# Mutating a nanobody against an ascorbate-specific EIIA protein

How can a binder cover greasy side chains without stranding the polar groups among them? That is the problem posed by this site on the ascorbate-specific PTS system EIIA component from Bacillaceae, where helices and loops mix hydrophobic and charged residues.

Target sequence: MKLNKEVIRVGQLASDWEEAVKQCGQLLIENGNVEARYVSAMVETVHTLGPYIVIAPGVALPHARPEDGVLQQGISVYILRKPVSFSSDKEAIVFIGLAAQNKVMHLNLMKAVAEVIGDSEQLVQLKKARTVREVQQLFDKESG

Starting nanobody (VHH): EVQLVESGGGLVQAGGSLRLSCVASGIDVRYSALAWYRQPPGNERDWVATIHLPSTHYADSVKGRFTVSRDNAKNTLYLQMNSLEPEDTATYYCWDIDNRIWGQGTLVTVSS

Computed backbone of the complex, before any changes:
Amino acid sequence: MKLNKEVIRVGQLASDWEEAVKQCGQLLIENGNVEARYVSAMVETVHTLGPYIVIAPGVALPHARPEDGVLQQGISVYILRKPVSFSSDKEAIVFIGLAAQNKVMHLNLMKAVAEVIGDSEQLVQLKKARTVREVQQLFDKESG
Amino acid sequence: EVQLVESGGGLVQAGGSLRLSCVASGIDVRYSALAWYRQPPGNERDWVATIHLPSTHYADSVKGRFTVSRDNAKNTLYLQMNSLEPEDTATYYCWDIDNRIWGQGTLVTVSS
């Protein structure tokens, strides 16, 4: 998956998980992937369902449903300098915003994310990424 | 169409173990956010455990006793329940978080 630089930010600060989720979602708004209400839905889902969006050590996947305001599919990547806590045993330093128009697109985006975070070396490189190019390279997989 | 079918419930003595299964169709359990809930007799459904990619999450009442897992080849979610107590008696449900689909449930009865 090739990522535009506009959906990637590294070296950021956030005071809490809600700010991090909002900033991660703002990248999707600015890139035209989602309406503002989608980001509100992302935050509300964490309040309602807890930190289920923590999908790997230090990695969160903020997302909501297509009807919450998805315009076109895509992901954003928002990397903090310091992790923020969701609970005593759940935290994240990498936020990957996900917008999918339907279940098939959701699955395809999840497969791409899983290829990066499911490899321990790539997960470490993602959490340590200091440049947009480093993030782009992790997601830009060769075929085969 | 997403479908979830639970099985493995039954009668077990206190201190015993059971493994529940939730066979999924219409989704890929590898990439889905899935949860177990339980409904004790006369009560509302309570969250038990969640699995999302490699991450797992547990309610305090079951930590250390229950383990959620999956078999990607069988497209199946599991709940391993150990050290069962009568208070664990409930109908157990599999839940697809993002699609908001429930299974039909499987009854677990823990006798003293």

Every structure and effect on binding here comes from computation, not experiment. Numbering is sequential along each chain, with no antibody scheme. Mutations are always in the binder, and each mutant is compared with the incumbent, the best design so far.

## H57V

Problem: Could H57V in CDR2 give the binder a tighter hold?

Solution: No, the predicted hold is looser. Histidine rests against target Y52 and K90. Valine keeps K90 but trades Y52 for P51, and contacts with target A114 and A56 vanish elsewhere. A short, nonpolar side chain may suit this spot poorly.

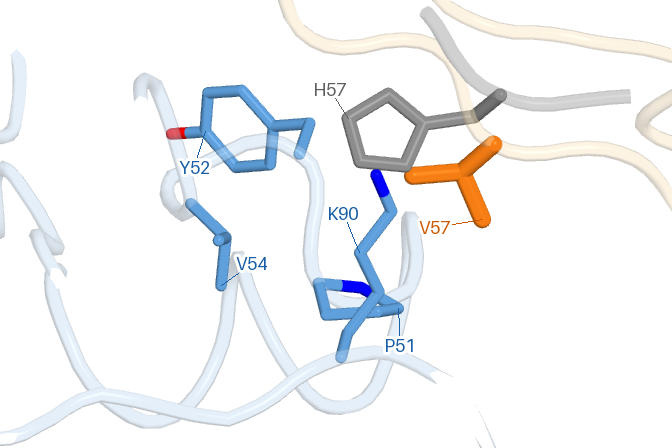
H57V beside target P51, Y52 and K90, with the old side chain gray, the new orange and target residues blue. Only one of the repeated predictions is pictured each time, with dashes for its possible hydrogen bonds; the text follows the consensus of the predictions, so the two can differ.

## H52F and S55A

Problem: If the incumbent acquires H52F and S55A in CDR2, which way does binding move?

Solution: Upward, by prediction, and both are kept. Histidine and serine hydrogen-bond to the target backbone at Y52 and V54, respectively. Their replacements lose those bonds but still touch target I55, and phenylalanine also meets Y52, L61, H63 and M110. Hydrophobic burial plausibly repays the loss, though neither mutation alone can be credited.

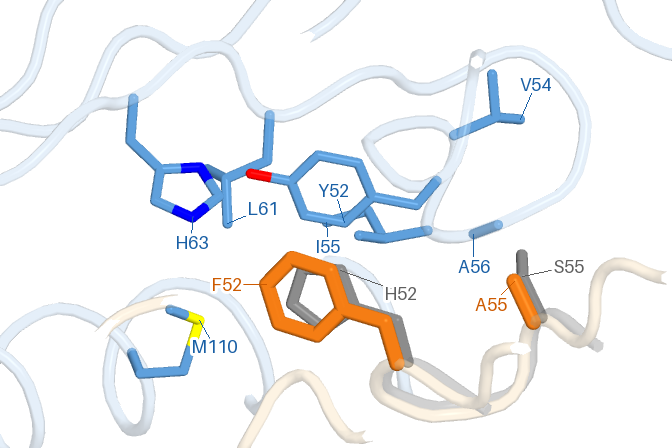
H52F and S55A among target Y52, V54, I55, L61, H63 and M110.

## L53I

Problem: In your opinion, does L53I in CDR2 push affinity up or down?

Solution: Down, as modelled. Leucine lies against target I55, whereas isoleucine meets M110 instead. They are similarly greasy, so the position of the branch probably matters.

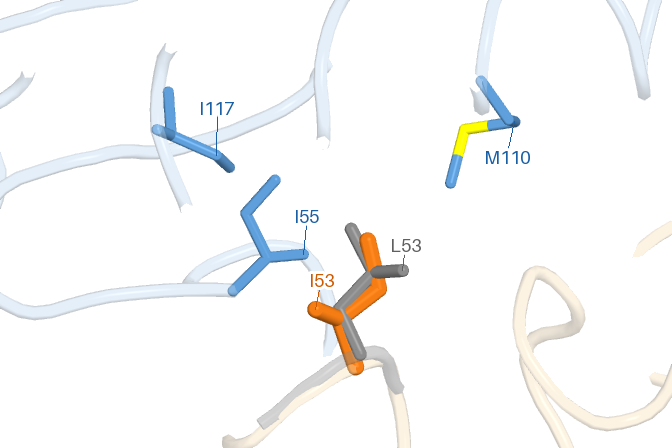
L53I near target I55, M110 and I117.

## D28I

Problem: Frankly, is D28I in CDR1 bad news for binding?

Solution: No, good news: predicted binding rises, and I28 joins the incumbent. Aspartate has no lasting partner, while isoleucine reaches L107 on a target helix, likely extending the hydrophobic interface.

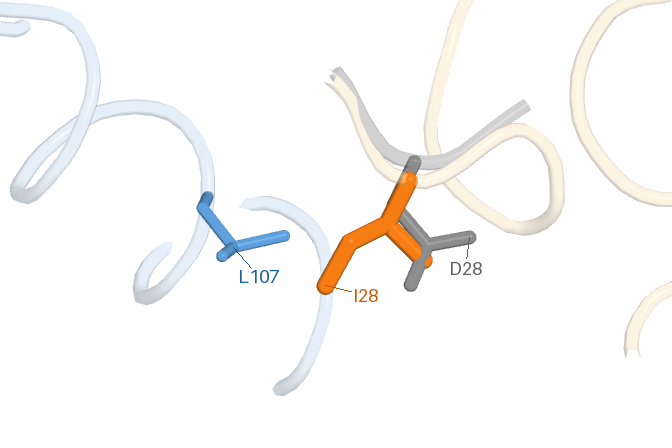
D28I beside target L107.

## D98H

Problem: Could D98H in CDR3 tighten the binder's hold?

Solution: No, the computed hold loosens. Both residues hydrogen-bond to target H63, and histidine also leans on it. Binder N99 gains a hydrogen bond to target K103, while binder W95 loses target L49. These mixed changes do not clearly explain the decline.

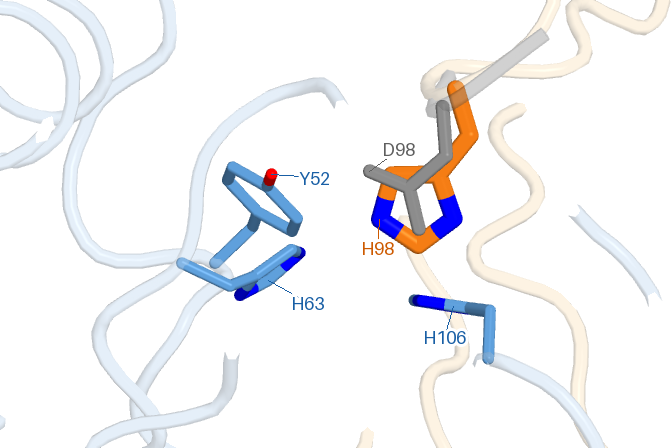
D98H near target Y52, H63 and H106.

## H57Q and D98Q

Problem: Suppose the incumbent takes on H57Q and D98Q. Where does binding go?

Solution: Far downward, the prediction says. In the incumbent, H57 touches target Y52, V54 and K90, hydrogen-bonding to K90 and the V54 backbone. Glutamine merely rests against K90. Binder Q98 exchanges the bond to target H63 for one to the A64 backbone and touches H106. Elsewhere, CDR2 loses contacts with target I55 and I117. Loosening that loop may be costly, but either mutation could contribute.

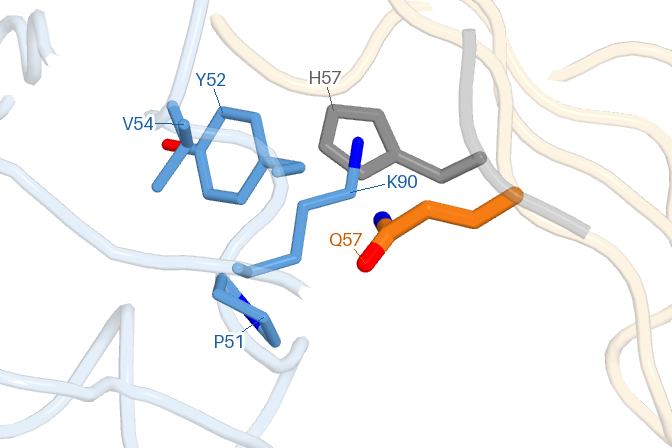
H57Q beside target P51, Y52, V54 and K90.

## H57D and I97W

Problem: Would you expect H57D with I97W to raise or lower affinity?

Solution: Predicted affinity falls steeply. In CDR3, isoleucine touches only target Y52, while tryptophan adds T45, L49, H63 and A64. Aspartate, however, abandons the histidine's partners for target P51. The binder also loses its contact with target I117, backbone bond to I55 and salt bridge to D89. The new surface apparently cannot offset this.

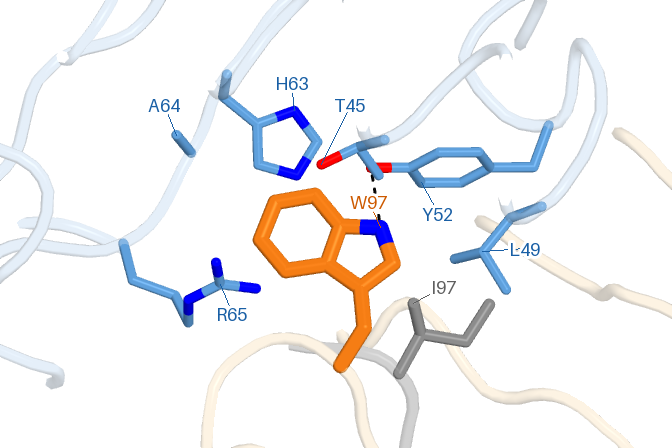
I97W among target T45, L49, Y52, H63 and A64.

## P54L

Problem: Honestly, does P54L in CDR2 spell trouble for binding?

Solution: No, modelled binding improves, and L54 is carried forward. Proline touches target I55 but has no amide hydrogen to donate. Leucine makes a main-chain hydrogen bond with the I55 backbone and reaches target A56 and I117. Both the bond and the added burial may help.

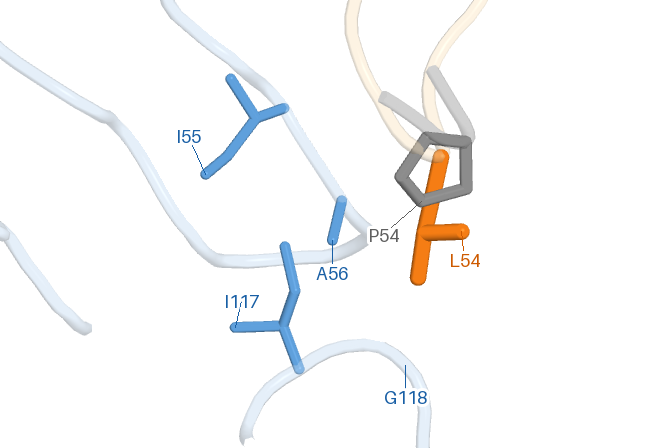
P54L near target I55, A56 and I117.

## T50L and L54F

Problem: Could T50L and L54F in CDR2 firm up the hold?

Solution: No, the predicted hold stays similar, and neither is kept. Binder L50 settles against target Y52, which threonine only grazes. F54 retains the contacts of the leucine it replaces and adds target A114 and G118, but binder L53 loses target I117. Gains and losses may cancel.

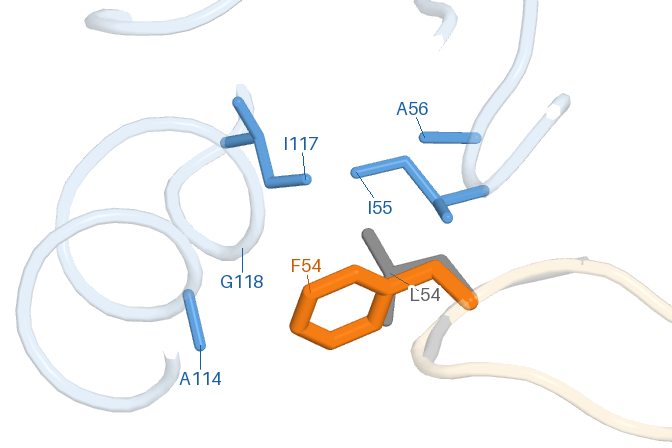
L54F among target I55, A56, A114, I117 and G118.

## Y31Q and I97F

Problem: With Y31Q and I97F added to the incumbent, which direction does binding take?

Solution: Sharply downward, as computed. In CDR1, tyrosine spans target L107, M110, K111 and A114, while glutamine keeps only L107 and M110. Binder F97 retains target Y52 and adds L49. The binder shifts position, losing contacts with target L61, I117 and K90. Removing the broad ring from the helix is a plausible cause, though it is not tested alone.

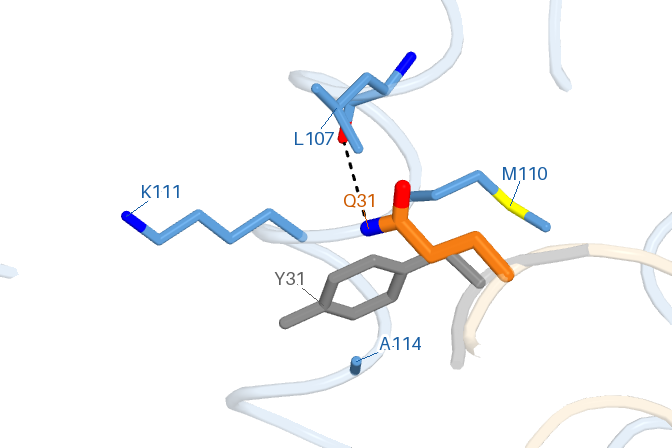
Y31Q beside target L107, M110, K111 and A114.

## D98Y and R100Q

Problem: What is your view: do D98Y and R100Q in CDR3 move affinity up or down?

Solution: Neither, by prediction, so the incumbent stands. Tyrosine gives up the hydrogen bond to target H63 for a backbone hydrogen bond with R65 and contacts with P66 and H106. Glutamine still touches target R65, without arginine's like charge. That relief may balance a cost at binder position 98.

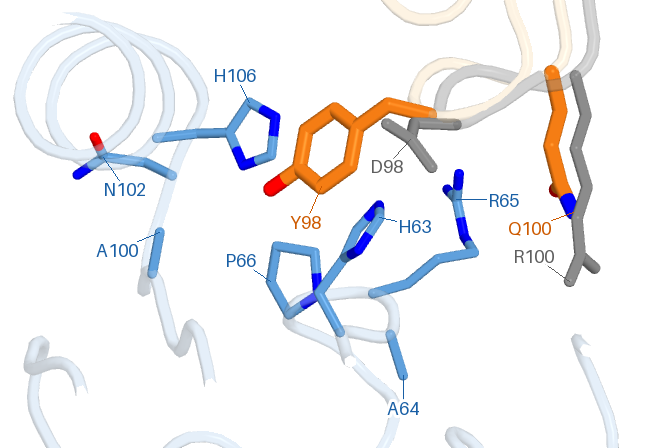
D98Y and R100Q near target H63, R65, P66 and H106.

## L54F

Problem: Straight answer, is L54F alone bad news?

Solution: No, the predicted news is neutral, and leucine stays. Phenylalanine again keeps the backbone bond and adds target A114 and G118, while binder L53 loses target I117. The ring seems to gain surface at its neighbour's expense.

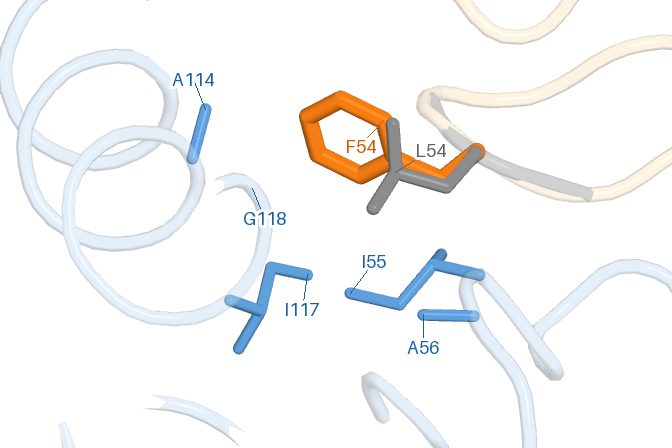
L54F beside target I55, A56, A114, I117 and G118.

## N99M

Problem: Could N99M in CDR3 strengthen the grip?

Solution: No, the modelled grip is much the same, so asparagine remains. Methionine lies along target K103, which asparagine only brushes. Contact with a flexible lysine is probably worth little.

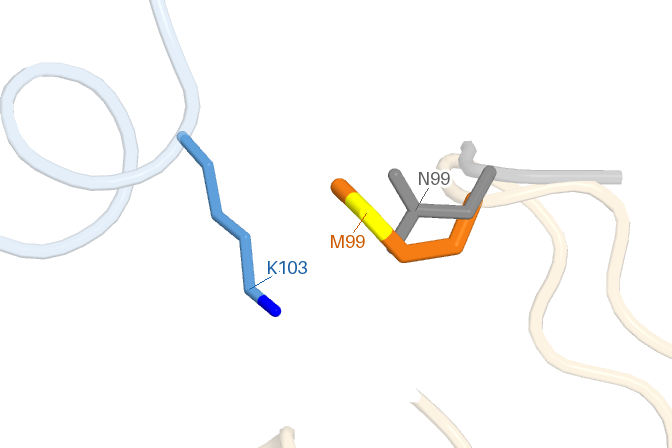
N99M beside target K103.

## Y31H and L53I

Problem: Imagine the incumbent with Y31H and L53I. Which way does binding move?

Solution: Downward, as predicted. The smaller, more polar histidine keeps target L107 and K111 but loses M110 and A114. Isoleucine keeps target I55 and I117 but also loses M110. Uncovering that methionine may matter, although L53I is already unfavorable alone, leaving the share of Y31H unclear.

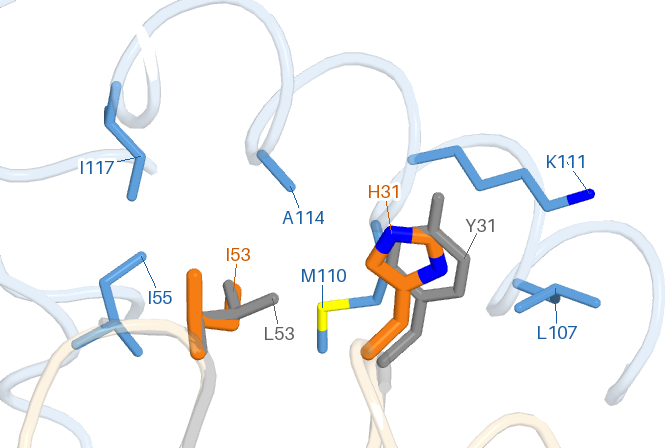
Y31H and L53I among target I55, L107, M110, K111, A114 and I117.

## L54G and H57N

Problem: Would you say L54G with H57N lifts or lowers affinity?

Solution: Computed affinity drops. Glycine preserves the backbone bond to target I55 but has no side chain for A56 and I117. Asparagine hydrogen-bonds to target K90, losing the ring's contacts and its bond to the V54 backbone. Either loss could be responsible.

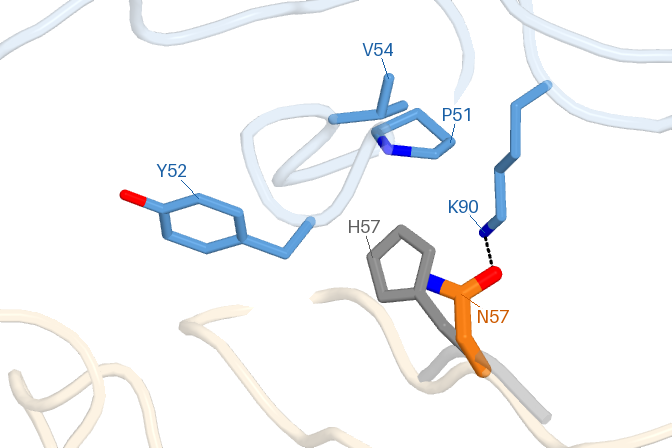
H57N near target P51, Y52, V54 and K90.

## F52L

Problem: Candidly, is F52L bad news for binding?

Solution: No, predicted binding stays about level, and phenylalanine is retained. Leucine still covers target Y52, I55 and M110 but misses L61 and H63. This suggests that hydrophobic filling matters more here than aromaticity.

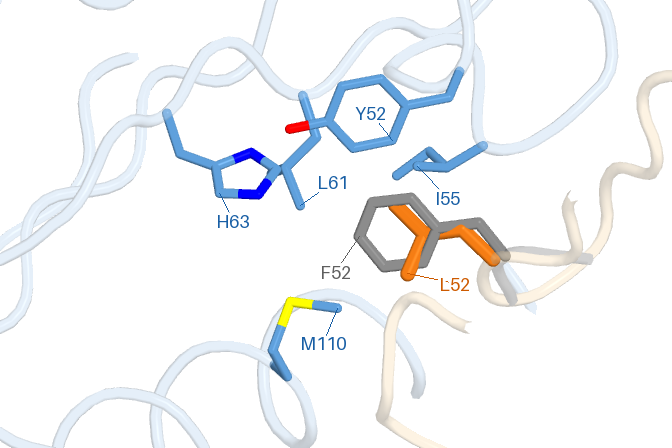
F52L among target Y52, I55, L61, H63 and M110.

## A33L

Problem: Could A33L in CDR1 give a tighter hold?

Solution: No, the predicted hold is far looser. Alanine and leucine both touch target Y52, but in the mutant, binder F52 loses that tyrosine. The larger side chain probably crowds a snug junction.

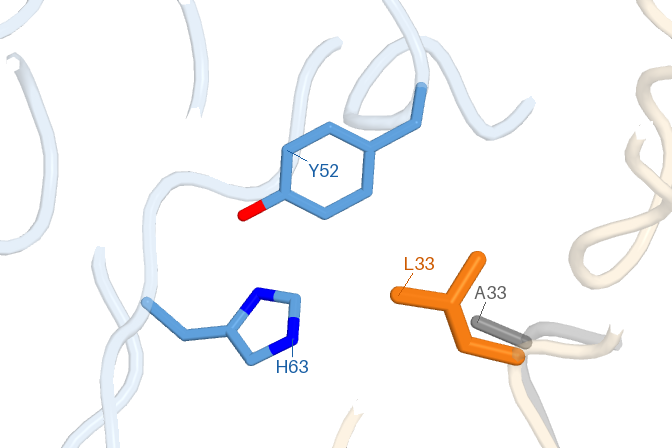
A33L near target Y52 and H63.

## The design with D28I, H52F, P54L and S55A

The best design carries these four mutations and is predicted to bind far better than the starting nanobody, with a confidently modelled interface.

Final sequence: EVQLVESGGGLVQAGGSLRLSCVASGIIVRYSALAWYRQPPGNERDWVATIFLLATHYADSVKGRFTVSRDNAKNTLYLQMNSLEPEDTATYYCWDIDNRIWGQGTLVTVSS

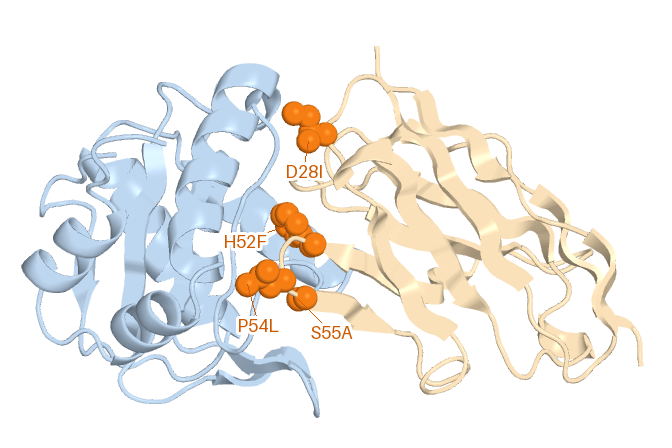
The whole complex, with the target pale blue, the binder pale orange and the mutated side chains as orange spheres.

## What does this target want from a binder?

The predictions favor hydrophobic coverage anchored by backbone hydrogen bonds. In CDR1, that means a greasy residue at 28 against target L107, and tyrosine at 31 along the helix. In CDR2, it means phenylalanine or leucine at 52 and leucines at 53 and 54, together covering target Y52, I55, A56, M110 and I117. The backbone of binder L54 and A55 pairs with that of target I55.

The favored design also keeps H57 against target Y52, V54 and K90, D98 bonded to target H63, and framework K63 paired with target D89. Its W95 and I97 cover target L49 and Y52.

The predictions argue against bulk at binder position 33, isoleucine at 53, histidine at 98 and replacing H57. Shrinking Y31 also looks risky, though that evidence comes only from paired mutations. Extra contacts seem to offer little when they cost a neighbour its own.